# Fitting a helical minibinder to a DUF1844 protein

The binder covers a mostly helical, largely nonpolar face of a DUF1844 domain-containing protein from Rhodopirellula bahusiensis. Every structure and every change in binding described here is computed, not measured.

Target sequence: MEQIEEMGSKITTAFASGKPNDAHGELHEIGHLIECLPELAKKADLSSEQQDTVSEATEALMNAFGELDNTLHGGEEVDVDIVFEKISTQLKTLQPML

Starting binder, 85 residues: MSRQNRLKRRFVRRLVRFLRRIAAESKNPEDRARYRRMIDELDRLLESGRPFTDAELLAILIEFFLNFIRYLRDEARRRRRRRSQ

In silico complex, binder last:
């Protein structure tokens, strides 16, 4: 509980003090939030099987957001629509568990 | 109100502020409607005064990430259009 809330508080403080229009900074803040998902799933009393699913999806989300961050800085080398679809698919897999 | 609940409410208010910003910037009416629906939902929850459960925060984060990816898609499309002239 305290660790997740401490990370959430730090991320909230960073949003308040950061540059909200900076897409790179926003990606880093979102990365911190994504990393909170497994602990939050545990606190929400999801089953062990559901917690494993959240942990697997979290890893996939971190990888996909990393690809997106690289693409946004590197131009048109990767089809960003494919990366967006990967991320959307992972998030939609998590929604029914809620 | 407990310290934990105050932190959760502050966090949710930050999400609402971000959503309001991207809704104001978006040129896609379908995306604007999605952002607006989430803003209205979160405002209702905040106004209720009820504490946020951890399950509610999880659901809020997942929906927020879906809207965040819509925002990034718009930014990527805008950047692509500027380069193509």
């Amino acid at each position: 509980m305290e660790q997740i809330e401490e990370m959430g508080s730090k991320i909230t403080t960073a949003f308040a003090s950061g540059k909200p229009n900076d897409a790179h900074g926003e990606l880093h803040e979102i990365g911190h939030l994504i990393e909170c998902l497994p602990e939050l799933a545990k606190k929400a009393d999801l089953s062990s099987e559901q917690q494993d699913t959240v942990s697997e999806a979290t890893e996939a989300l971190m990888n996909a957001f990393g690809e997106l961050d690289n693409t946004l800085h590197g131009g048109e080398e990767v089809d960003v629509d494919i990366v967006f679809e990967k991320i959307s698919t992972q998030l939609k897999t998590l929604q029914p568990m809620l | 109100m407990s310290r934990q609940n105050r932190l959760k409410r502050r966090f949710v208010r930050r999400l609402v502020r971000f959503l309001r910003r991207i809704a104001a910037e978006s040129k896609n009416p379908e995306d604007r409607a999605r952002y607006r629906r989430m803003i209205d939902e979160l405002d209702r929850l905040l106004e209720s005064g009820r504490p946020f459960t951890d399950a509610e925060l999880l659901a809020i984060l997942i929906e927020f990430f879906l809207n965040f990816i819509r925002y990034l898609r718009d930014e990527a499309r805008r950047r692509r259009r500027r380069r193509s002239q």

The binder's third helix runs from target Lys43 and Ala44, past Leu37 and Ile30, to Phe84, while its first helix lies near target Phe15, Glu26 and Leu33. Each round edits the parent, meaning the best design so far.

## Round 1: F18I and R73Y

What happens to binding with F18I and R73Y? It is predicted to go down.

On the first helix, position 18 leaves target Glu26 for Ile11 and Phe15. On the third, Tyr73 meets target Leu68, Val78 and Val80, whereas arginine lay against Phe84. The binder resettles and its Leu58 loses target Leu98, so the new nonpolar contacts may not repay those surrendered.

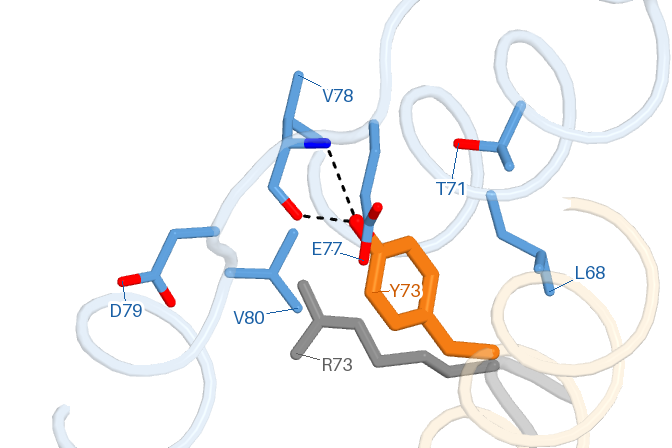
R73Y near target Leu68, Val78 and Val80, with the old binder laid onto the new pose, the old side chain gray, the new one orange and target residues blue. Dashes in these pictures mark polar contacts in a single prediction; some don't hold up in repeat predictions, and the text doesn't count them.

## Round 2: Q4N and L61I

If you tried Q4N and L61I, what would you anticipate? The prediction is a decline.

The shorter Asn4 only grazes target Met1. Midway along the third helix, position 61 moves from target Leu37 to Leu33, and binder Phe65 also loses Leu37. Isoleucine branches close to the backbone, which may disturb this nonpolar cluster.

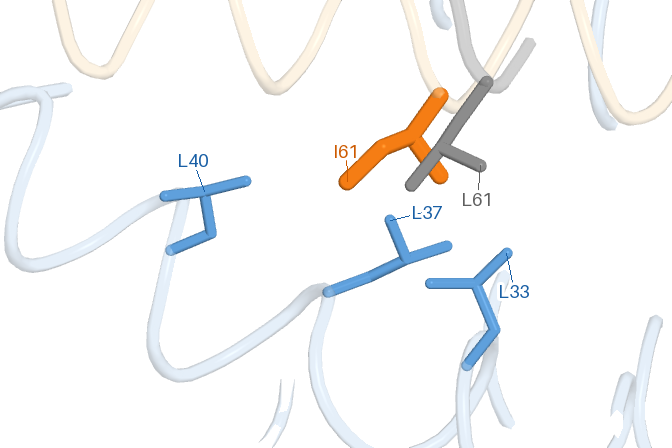
L61I beside target Leu33, Leu37 and Leu40.

## Round 3: R10S, F11Y and D54G

Suppose the parent acquires R10S, F11Y and D54G: which way does binding move? Sharply downward, by prediction.

No reliable bound arrangement emerges. In the parent, Arg10 skims target Thr12, Phe11 rests against target Leu33, and Asp54 meets target Lys43 and Ala44. A hydroxyl beside leucine or a helix-loosening glycine could each be responsible.

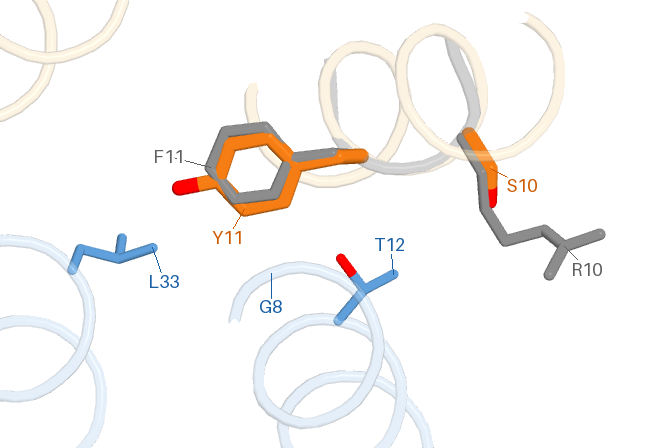
F11Y and R10S, laid onto the earlier pose, near target Gly8, Thr12 and Leu33.

## Round 4: D54A, I69L and R73K

D54A, I69L and R73K: good idea or bad? Good, as predicted affinity rises.

Ala54 keeps aspartate's contacts with target Lys43 and Ala44, and Lys73 keeps arginine's with Phe84. Leu69 retains target Phe84 and Ile87 while trading target Phe65 for Ser88. Alanine and leucine suit helices better than the residues they replace, which may help, though no edit earns individual credit. All three carry forward.

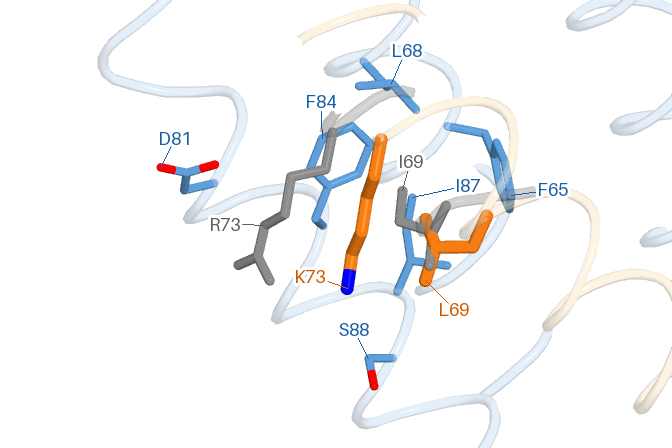
I69L and R73K near target Phe84, Ile87 and Ser88.

## Round 5: L58M, F65G and K73R

Do L58M, F65G and K73R cost us anything? Yes, a large loss of binding is predicted.

The variant cannot be placed reliably. The parent's Leu58 contacts target Leu40, Ala41 and Leu98, and its Lys73 contacts Phe84. Its Phe65 sits amid target Leu33, Ile34, Leu37 and Leu91, making glycine, with no side chain to fill that space, the likeliest culprit.

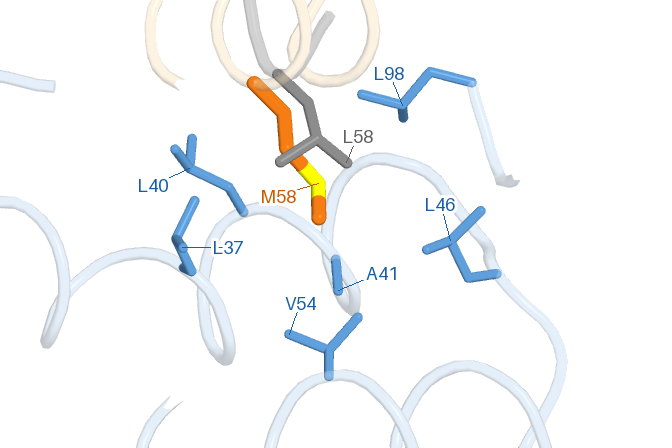
L58M among target Leu40, Ala41 and Leu98.

## Round 6: L7R, I22M and K73E

What becomes of binding with L7R, I22M and K73E? It is expected to fall.

Arg7 drops leucine's contact with target Glu5, and position 22 stays clear of the target. Glu73 still touches target Phe84 but brings negative charge to an acidic neighborhood. The binder also repositions, its Arg3 losing a salt bridge to Glu5, so the cause is uncertain.

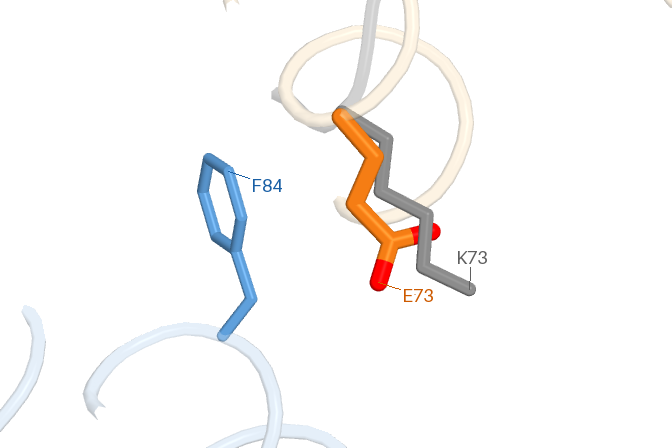
K73E beside target Phe84, with the old binder laid onto the new pose.

## Round 7: R14A, L58Y and K73H

What would you expect from R14A, L58Y and K73H? A decline in modelled binding.

Ala14 only brushes target Thr12, which arginine rested against, and His73 keeps target Phe84. Tyr58 exchanges target Ala41 for Leu37 and hydrogen-bonds to the Leu94 backbone. However, binder Ala59 and Ile62 lose target Leu98, suggesting that the bulky ring crowds its neighbors.

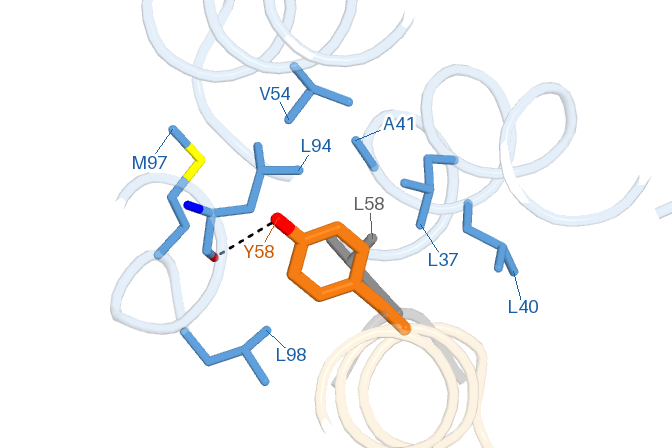
L58Y among target Leu37, Leu40, Leu94 and Leu98.

## Round 8: E25Q and Y71F

If the parent takes on E25Q and Y71F, where does binding go? Upward, in the prediction.

Glu25 had no lasting target contact, but Gln25 hydrogen-bonds to target Glu26, plausibly because a neutral amide can approach a carboxylate that would repel glutamate. Phe71 gives up tyrosine's faint contact with Glu26, while binder Phe18 gains target Glu29 and Ile30. Both edits are kept.

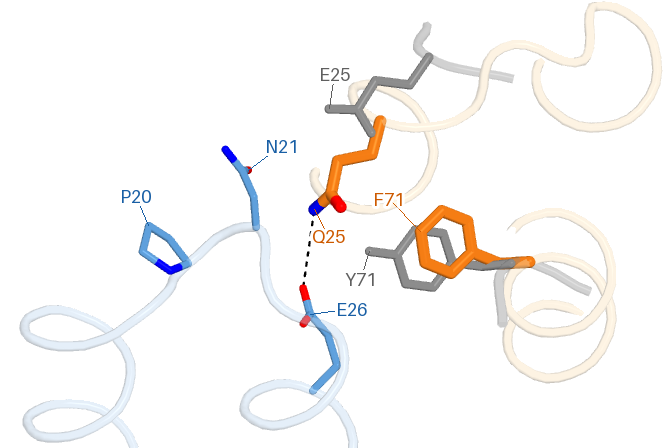
E25Q and Y71F near target Pro20, Asn21 and Glu26.

## Round 9: L15I, A55L and E63T

Are L15I, A55L and E63T a good idea? Yes, computed affinity rises.

Near the start of the third helix, Ala55 hardly reached target Ala44, whereas Leu55 lies against both Ala44 and Leu98. Ile15 loses leucine's contact with target Leu33, and position 63 remains off the interface. The added nonpolar coverage is an appealing explanation, although the binder also moves. All three edits join the parent.

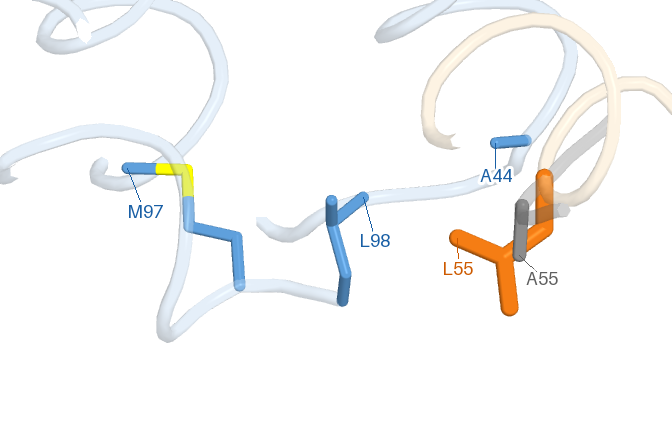
A55L beside target Ala44, Met97 and Leu98.

## Round 10: R20K, L61I and F65L

Is there a price for R20K, L61I and F65L? No, predicted binding holds about steady, and the parent stays.

Position 20 remains unengaged, and Ile61 keeps target Leu33 and Leu37. Leu65 retains target Ile34 and Leu91, swapping Leu33 and Leu37 for Ile30. As the binder adjusts, its Ile15 reaches Leu33 and its Leu58 reaches Leu37, perhaps compensating for the smaller side chain.

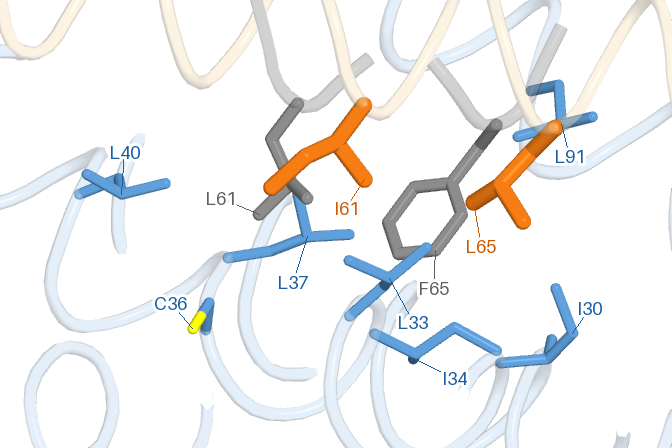
F65L and L61I among target Ile30, Leu33, Ile34, Leu37 and Leu91.

## Round 11: A59Q and R83A

What happens with A59Q and R83A? Binding is predicted to stay about level, so neither is kept.

Gln59 touches target Leu98 as alanine did, and position 83, near the binder's end, engages the target in neither form. Both positions appear to have some latitude.

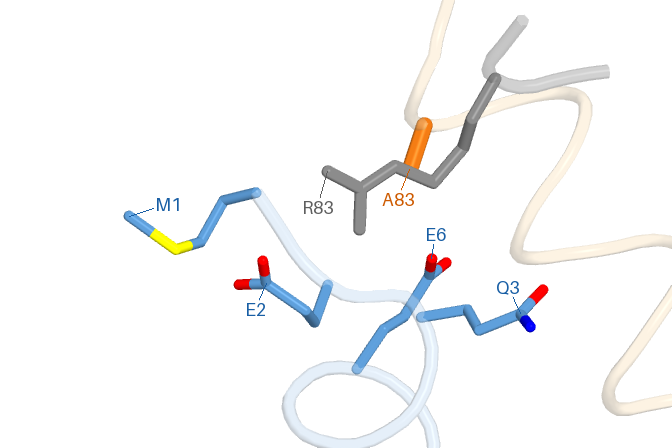
R83A with target Met1, Glu2, Gln3 and Glu6.

## Round 12: L69A, A76Q and R83Q

If you made L69A, A76Q and R83Q, what would follow? A predicted decline.

Ala69 keeps target Phe84 but loses Ile87 and Ser88. Gln76 leaves Phe84 to hydrogen-bond with target Glu77 and the backbone of Val78 and Val80, while position 83 stays free. The binder moves, and its Arg80 loses a salt bridge to target Asp81. The new hydrogen bonds apparently cannot offset these losses.

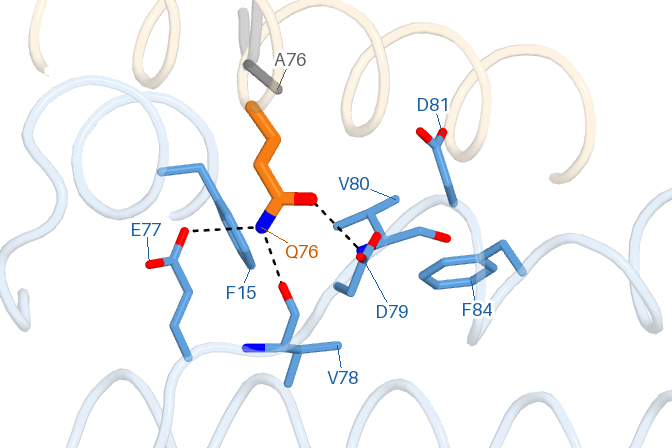
A76Q near target Glu77, Val78, Val80 and Phe84.

## Round 13: A59Q, L61I and R70T

Give the parent A59Q, L61I and R70T: which way does binding move? Far downward, according to the prediction.

Gln59 keeps target Leu98, and position 70 has no stable target contact before or after. Ile61 loses target Leu33, and the displaced binder's Phe18 and Phe65 lose target Ile30 and Leu37 respectively. Central packing seems to suffer, though the contacts do not explain so large a drop.

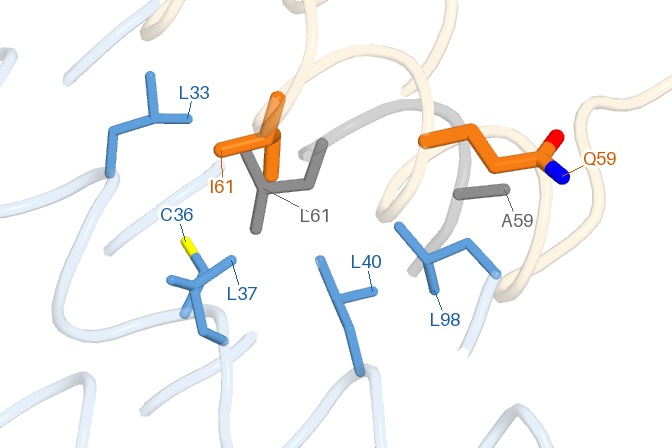
L61I and A59Q near target Leu33, Leu37 and Leu98.

## Round 14: L69I, F71Y and K73R

L69I, F71Y and K73R: good or bad for binding? Bad, as modelled binding drops.

These restore starting residues. Ile69 trades target Ser88 back for target Phe65, and position 71 stays unengaged. Arg73 keeps target Phe84 and, along with binder Arg77, gains a salt bridge to target Asp81. The contacts leave the decline unexplained, but added salt bridges evidently guarantee nothing.

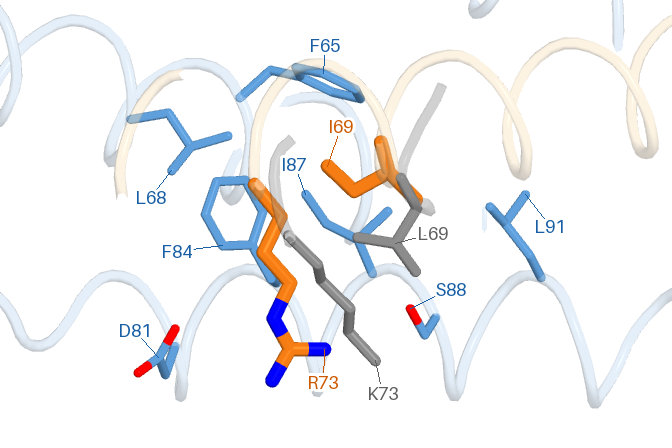
L69I and K73R near target Phe65, Asp81, Phe84 and Ile87.

## Round 15: M1P and L61I

Do M1P and L61I cost anything? Yes, some predicted binding is lost.

Position 1 lies in a loop, off the interface with either residue. Ile61 preserves contact with target Leu33 and Leu37, but binder Phe65 again loses Leu37, hinting that the edit acts through a neighbor.

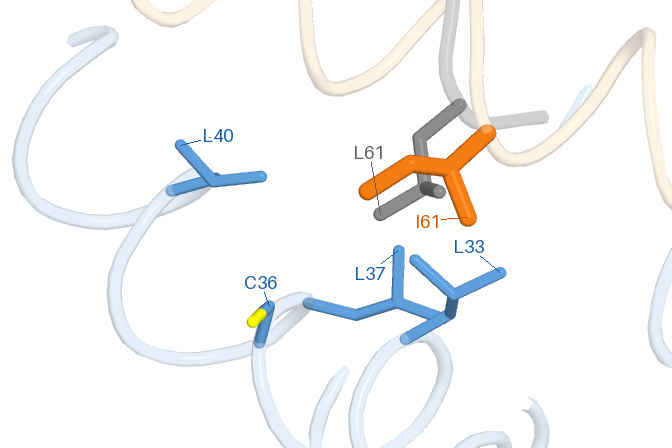
L61I beside target Leu33, Cys36, Leu37 and Leu40.

## Round 16: L61I and R83A

How does binding respond to L61I and R83A? It is expected to go down.

Position 83 stays uninvolved, Ile61 keeps target Leu33 and Leu37, and binder Phe65 loses Leu37 once more. Since R83A appeared harmless in round 11, L61I is the likelier cause. Its only neutral showing came with Leu65, so the two positions may need complementary shapes.

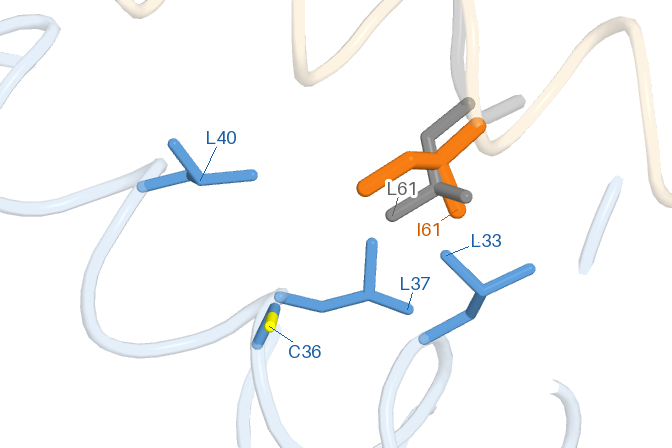
L61I with target Leu33, Leu37 and Leu40.

## What this target wants

The best design comes from round 9 and is predicted to bind far better than the start, with a confidently modelled interface. It carries L15I, E25Q, D54A, A55L, E63T, I69L, Y71F and R73K.

Final binder: MSRQNRLKRRFVRRIVRFLRRIAAQSKNPEDRARYRRMIDELDRLLESGRPFTALELLAILITFFLNFLRFLKDEARRRRRRRSQ

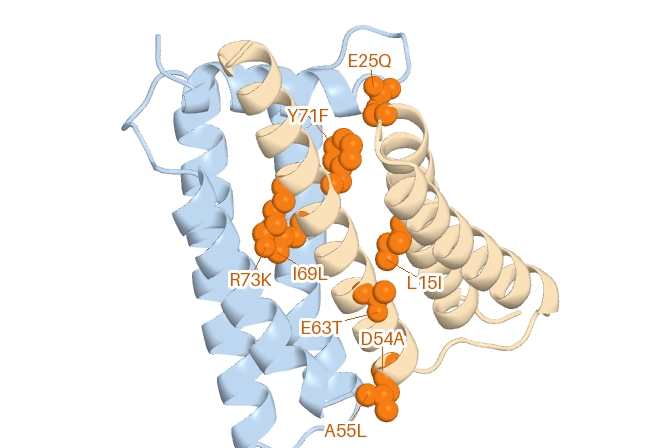
The final complex, with the target pale blue, the binder pale orange and side chains that differ from the start as orange spheres.

The predictions favor a continuous nonpolar stripe along the binder's third helix. At one end, Ala54, Leu55, Leu57, Leu58 and Ile62 cover target Leu40, Ala44, Leu94 and Leu98. In the middle, binder Leu61, Phe64, Phe65, Leu66 and Phe68 cover target Ile30, Leu33, Ile34, Leu37 and Leu91. At the other end, binder Leu69, Leu72, Lys73 and Ala76 gather around target Phe84.

The first helix adds Phe11 and Phe18 against target Leu33 and Ile30. At the margins, binder Arg14 and Arg21 pair with target Glu29, and binder Arg80 with target Asp81. Neutral Gln25 may also help, though its hydrogen bond does not persist in the final model.

Because edits came in groups, single-position preferences remain inferences. The predictions favor leucine at binder positions 55, 58 and 69, lysine at 73, and a sizable hydrophobe at 65. They argue against glycine in the contact helix, isoleucine at 61 alongside Phe65, and giving up nonpolar packing for extra hydrogen bonds.